Editing a minibinder against pyrrolidone-carboxylate peptidase

The target was a bacterial pyrrolidone-carboxylate peptidase.

Target sequence: MTGPVALVTGSKPFAGLPTNPAELLLPFLDGMMVDGITIIARATPVSRTGLPDHLPALVAEHRPVFVLALGLALGAPDIRIETIAVNACHFAIPDNEGVRPLGGEPIEPGGPAARMASWDAGAVVEAILAQDIPARRSFHAGTHLCNLTLYTYLGALEALGLASPCGFLHLPYLPEQIVWLMRQRGNQPGSAQSSPLELPSMALETQLTAVRAALGALARQAIACGAVPASPPLSSEELLP

Starting binder sequence: SGLTEEDKEELKDIFKEEPDHIGLQILQGMPNVFSLEDIIEALKEIAEDNPELKEKIEKVLEEFIKKVEESR

Backbone model:
């Protein structure tokens, strides 16, 4: 890669679900060009113990001019543009390795209580709404691995002195996931615990359109704020006029 | 700008679903997006409209104000 790159990540499936829209979008994003910036798209493990090392390593390897993380928001009716990550783990469900912090344990001991997403959240919301896709900002990314991902990315960028805009999109269920959930509940005949599923969903193609709109807004911000470097001199010979 | 009705609903859900210290951490980040006065007004409104959350909101708000004053 010789030009500027941006990093997009999406979580692997978790919570017993067979799919995650965040991961399913990645093949459509990897290698695409946005305003001269190449997208590197990578899946991430659902691992409390692994992510704090994995995410900074991705940032260090690629030195991206912007970062977008994707994750599933169970039951959300719209795209959520996250603005705050908190230094706490309180897992309602275990990760894929069975880890389940319940006490609000810090992601980074001694780290700040909160980190602000550095993307222009208003611009991202407007870009998605312009596609007739429901979206809103959010200041609560939860206290699970999605929140941990945003908190950790923001710290990694700061540690490397990168001015790269960084944010997190929470995504609704896919209709196929709702169908899967309905089939799981319908396999318990006569159960009084069966309740109707009134869960919203959004088709993968619609989510892809929303993510592409967000990438456009992030690319424009990265260029405007100087995260995309000016064309550097081409060789070490530039040091010897 | 001030908090929308959607913002207030999200704040209400935070106090309904999260422990006090997590609610406080979220509040500590919010002055970067909203004015202190707007945050306080919204919390008081939510507490008035949701009696089951009132004691929790008032406790966390008191701690938030204390932390804001300690940072001066």

All structures, and whether each edit strengthened or weakened binding, were computed predictions that no experiment checked.

Design 1 made four edits to the starting binder, which served as the working design: E10→L, I14→L, I22→L and Q28→R. E10 had hydrogen-bonded to target S138 and the backbone of F139 and H140. I14 had rested on target F139 and H140, I22 had met target T143, and Q28 had grazed target A113. The modelled interface deteriorated sharply, and the binder could not be placed reliably. Lost hydrogen bonds at position 10 were a plausible cause, though the four edits could not be separated.

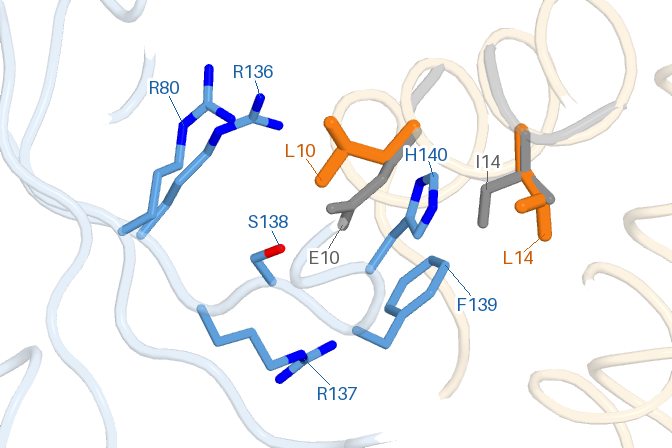
E10→L and I14→L overlaid on the working design's pose near target S138, F139 and H140, with old side chains gray, new ones orange and target residues blue. These views use one predicted model apiece and draw its polar contacts as dashes; only those that persist from model to model count as bonds in the text.

Design 2 tried I22→M alone, in the binder's second helix, where isoleucine had touched target T143. It was predicted to be very harmful, and no dependable contacts emerged. Methionine is also hydrophobic, so the site probably depended on the compact, branched shape of isoleucine.

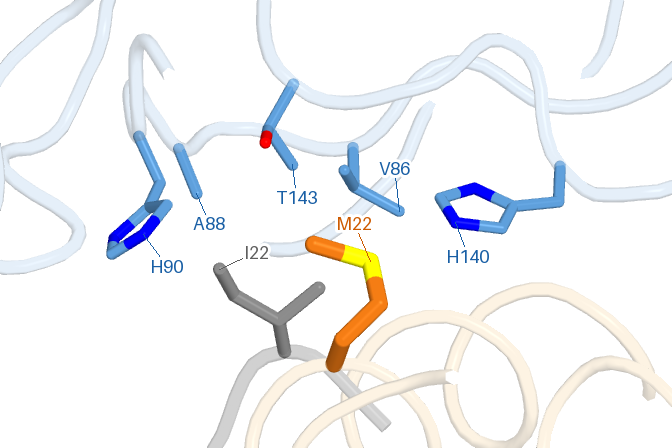
I22→M with target V86, A88, H90, H140 and T143.

Design 3 carried I26→Y, a turn further along that helix, where I26 had lain against target H140. The modelled interface deteriorated greatly, leaving the binder's position uncertain. A tyrosine ring may have been too bulky for the space beside the histidine.

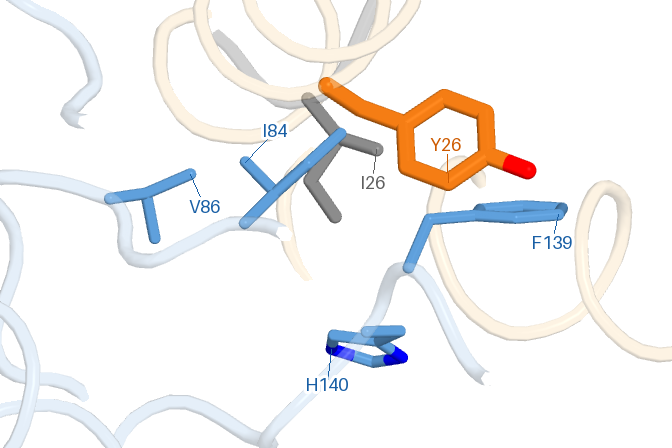
I26→Y overlaid on the working design's pose, with target I84, V86, F139 and H140.

Design 4 combined G2→I, E10→K, I26→V and M30→W. G2 had brushed target R137, E10 had bonded to target S138 through H140, I26 had touched target H140, and M30 had leaned on target F139. The set was predicted to be strongly harmful and gave no trustworthy complex. Lysine cannot accept hydrogen bonds as glutamate does, and tryptophan might have crowded F139, but neither effect was isolated.

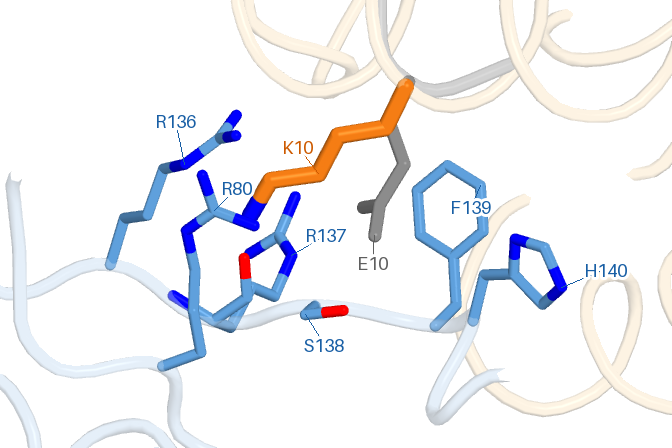
E10→K overlaid on the working design's pose, with target R80 and R136 through H140.

Design 5 made E18→D in the loop between the binder's first two helices, where glutamate had contacted target H140. The modelled interface deteriorated, and the docking became uncertain. Aspartate keeps the charge but is one carbon shorter, which suggested that reach mattered here.

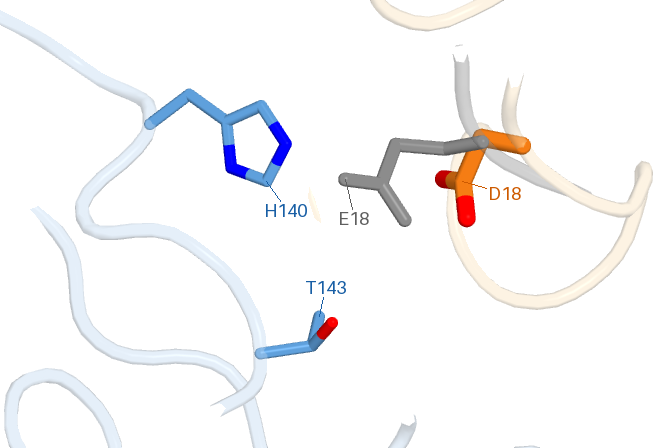
E18→D beside target H140 and T143.

Design 6 introduced I14→W in the first helix, at a residue that had sat against target F139 and H140. This edit was predicted to be highly harmful. No reliable arrangement showed where the tryptophan went, but its large indole may not have fitted against those target rings.

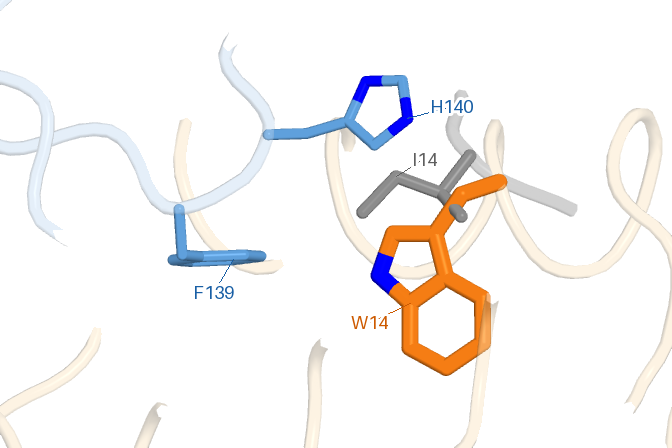
I14→W beside target F139 and H140.

Design 7 brought together E18→Q, I22→R, Q25→N and F34→L. E18 had touched target H140, I22 target T143, and F34 target R137 and F139. Q25 had lain on target V86 while hydrogen-bonding to the backbone of N87 and A113. The modelled interface deteriorated severely, with no credible placement. A charge at a hydrophobic position and the loss of an aromatic ring were both possible contributors.

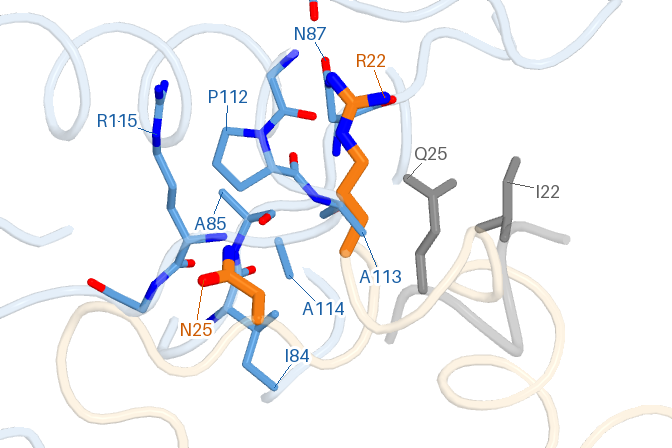
Q25→N and I22→R overlaid on the working design's pose, with target residues including I84, N87, A113 and M116.

Design 8 tested E10→A by itself. Besides bonding to target S138 and the neighbouring backbone, this first-helix glutamate had sat near the like charge of target E82. The edit was predicted to be harmful, and the binding geometry was no longer well defined. Any relief from repulsion was apparently outweighed by the loss of hydrogen bonds and packing.

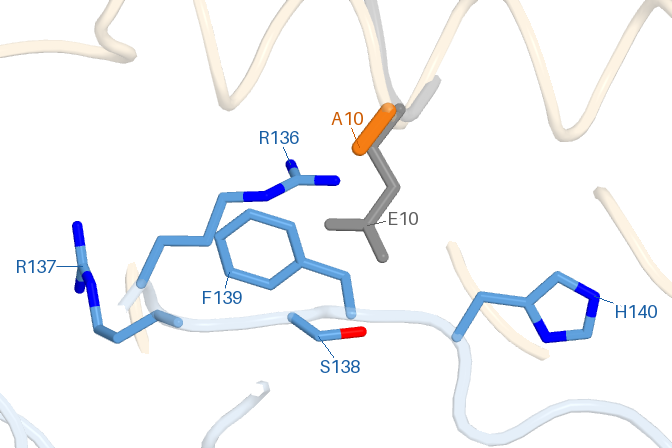
E10→A with target R136 through H140.

Design 9 contained D7→W, H21→T, I22→T and Q25→T. D7 had formed a salt bridge with target R137 and touched F139, while H21 had skimmed target G103 and G104. I22 had met target T143, and Q25 target V86, N87 and A113. A large deterioration of the modelled interface followed, and new contacts could not be assigned. Tryptophan could not keep the salt bridge, and three threonines, which suit helices poorly, may have unsettled the second helix.

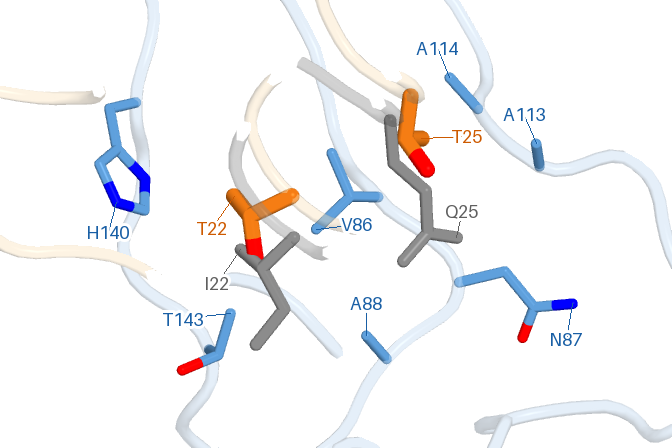
Q25→T and I22→T with target V86, N87, A113 and T143.

Design 10 isolated E10→L, replacing the hydrogen-bonding partner of target S138, F139 and H140. It was predicted to be very harmful, with no settled position for the binder. This edit alone could therefore have accounted for design 1. Leucine fared worse than alanine, perhaps because it also pressed nonpolar bulk against polar backbone groups.

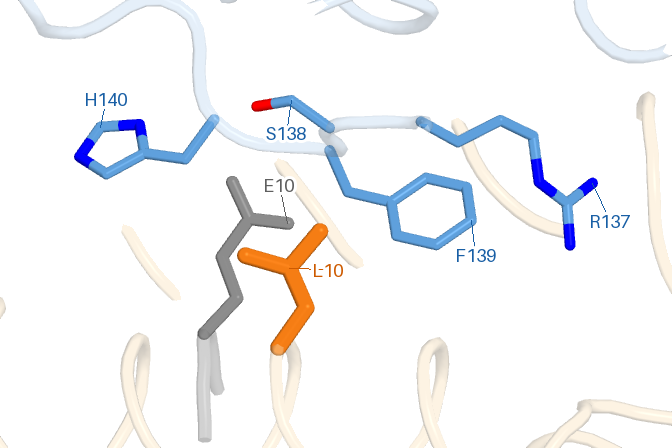
E10→L with target R137, S138, F139 and H140.

Design 11 placed E10→W at the same site, opposite target S138 through H140. Again the modelled interface deteriorated steeply, and the complex was unresolved. A larger surface seemed to be no substitute for a carboxylate able to accept hydrogen bonds.

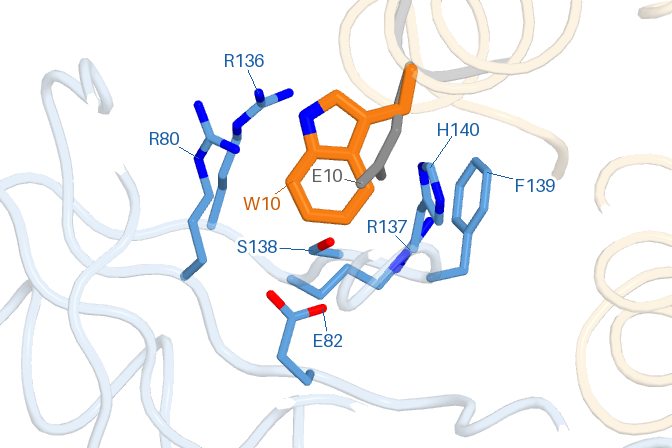
E10→W overlaid on the working design's pose, with target R80, E82 and S138 through H140.

Design 12 made D7→N, E10→P, V33→L and F34→R. D7 had paired with target R137, E10 had bonded to target S138 through H140, V33 had touched target M116, and F34 had covered target R137 and F139. Together the edits were predicted to be severely harmful, and no convincing docking remained. Neutralising the salt bridge, putting proline in a helix and setting arginine beside target R137 could each have contributed.

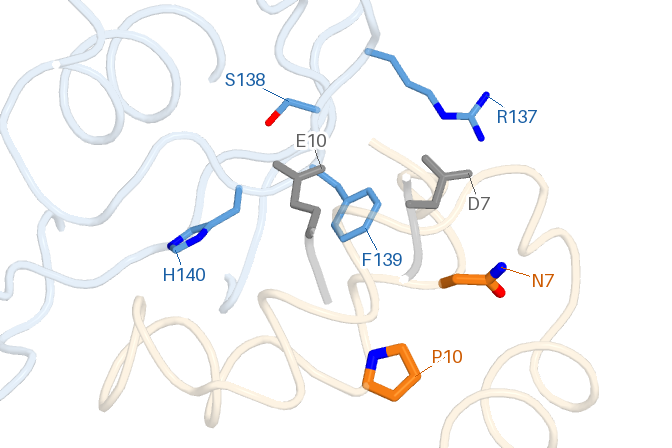
E10→P and D7→N overlaid on the working design's pose, with target R137 through H140.

Design 13 joined E10→A with L11→F, H21→I and Q25→N. E10 had engaged target S138 through H140, L11 target F139, and Q25 target V86, N87 and A113. H21 had only just reached target G103 and G104. The modelled interface deteriorated greatly and yielded no reliable contacts. The loss exceeded that from E10→A alone, so at least one accompanying edit probably added to it.

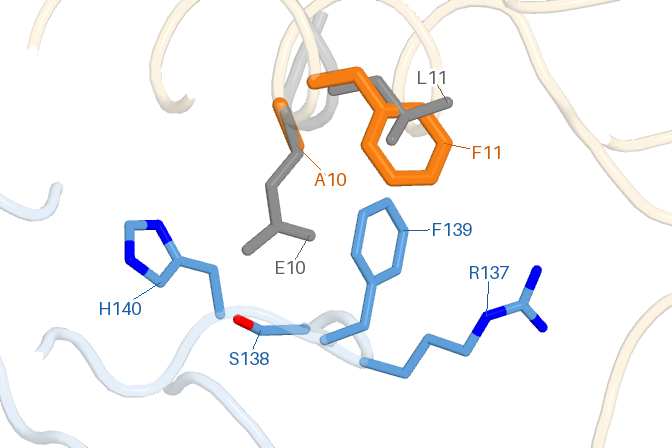
E10→A and L11→F overlaid on the working design's pose, with target R137 through H140.

Design 14 made V33→M at the end of the second helix, where valine had touched only target M116. The modelled interface improved. M33 kept that contact and also reached target T83, I84, R137 and F139. Its long, flexible side chain probably filled a largely nonpolar patch that valine was too short to cover. This became the working design.

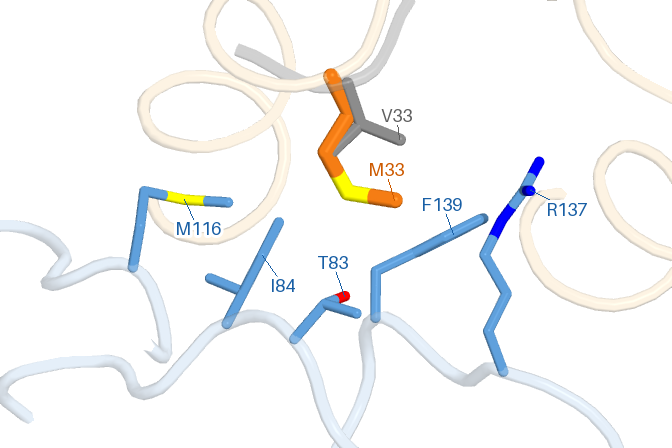
V33→M among target T83, I84, M116, R137 and F139.

Design 15 tried F34→Q in the adjoining binder loop, where phenylalanine had lain against target R137 and F139. The edit was predicted to be strongly harmful, leaving the binder's placement in doubt. An aromatic ring can pack against both arginine and another ring, and polar glutamine was probably a poor replacement.

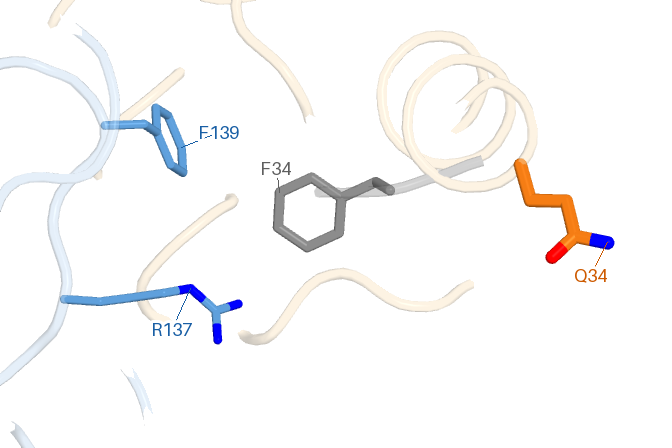
F34→Q overlaid on the working design's pose, with target R137 and F139.

Design 16 combined D7→E, Q25→M, M33→E and E45→Q. D7 had paired with target R137, Q25 had met target V86, N87 and A113, and M33 had covered the patch around target I84 and M116. E45, in the third helix, had no lasting contact. The modelled interface deteriorated sharply, and no bound arrangement could be trusted. A charge in the patch that methionine had filled was a likely cause, though it was not tested alone.

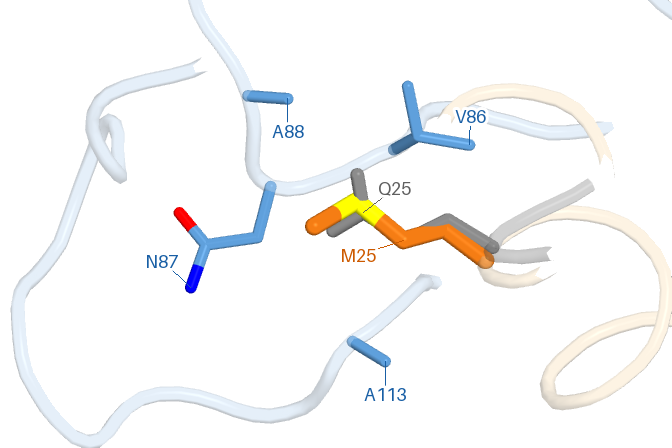
Q25→M with target V86, N87, A88 and A113.

Design 17 combined G23→I, Q25→M, Q28→M and E62→K. Q25 had rested on target V86 and bonded to the backbone of N87 and A113, and Q28 had grazed target A113. Neither G23 in the second helix nor E62 in the fourth had touched the target consistently. The set was predicted to be helpful. M25 gave up the hydrogen bonds and lay against target V86 and A88, while I23, M28 and K62 made no persistent contact. Elsewhere, binder I14 lost touch with target F139, and binder H21 with target G104. Nonpolar packing at position 25 or a steadier helix without glycine might have explained the gain, but no single edit could be credited. The result did suggest that Q25→M had not been the main problem in design 16. All four edits joined M33 in the working design.

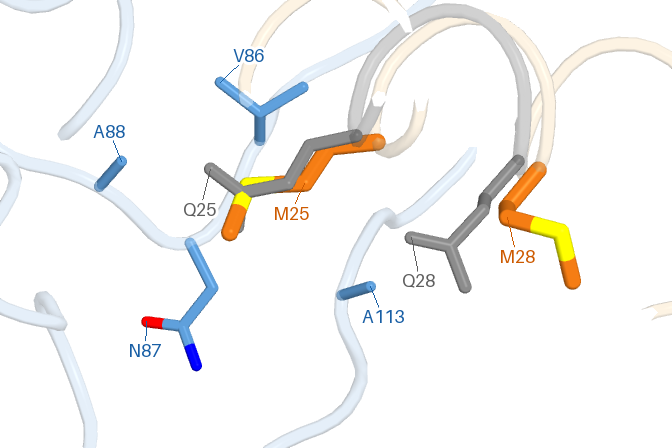
Q25→M and Q28→M with target V86, N87, A88 and A113.

Design 18 made P31→N late in the second helix, where proline had no regular contact with the target. The modelled interface improved. N31 made no steady contact either, but binder M30 gained one with target I84, and binder L11 lost its contact with target F139. These shifts did not clearly explain the result, although removing proline may have let the helix end settle differently. The edit was kept.

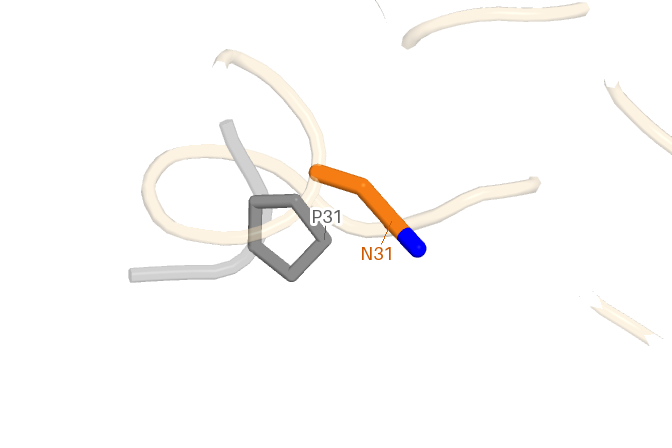
P31→N, with no target residue near enough to be drawn.

Design 18 was the best overall, carrying G23→I, Q25→M, Q28→M, P31→N, V33→M and E62→K. Its modelled interface was greatly improved over the start and was predicted with confidence.

Final binder sequence: SGLTEEDKEELKDIFKEEPDHIILMILMGMNNMFSLEDIIEALKEIAEDNPELKEKIEKVLKEFIKKVEESR

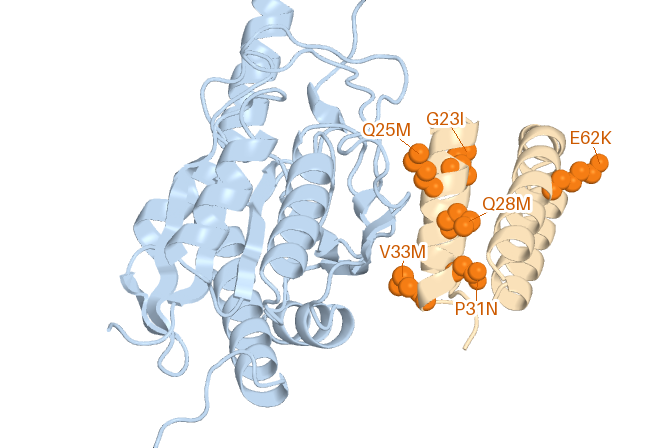
The whole final complex, with the target pale blue, the binder pale orange and side chains that differ from the start as orange spheres.

The predictions favored a binder that met target R137 through H140 with well-placed acidic side chains. In the final model, binder D7 formed a salt bridge with target R137, E10 hydrogen-bonded to target S138 and the F139 backbone, and E18 hydrogen-bonded to target H140. Single edits supported glutamate at both 10 and 18, whereas D7 was only changed alongside other residues.

Beside these, the predictions favored closely fitted hydrophobic side chains: isoleucine at binder positions 14 and 26 against target H140, isoleucine at 22 against target T143, and phenylalanine at 34 against target F139. Methionine at 33, spanning target T83, I84, M116, R137 and F139, was the gain best explained by contacts, with binder M30 and N32 packing nearby. Asparagine was preferred to proline at 31, while methionine at 25 had support only as part of a group. The models argued against nonpolar replacements at 10, a shorter acid at 18, large aromatics at 14 or 26, methionine at 22, a polar residue at 34 and, less certainly, a charge at 33.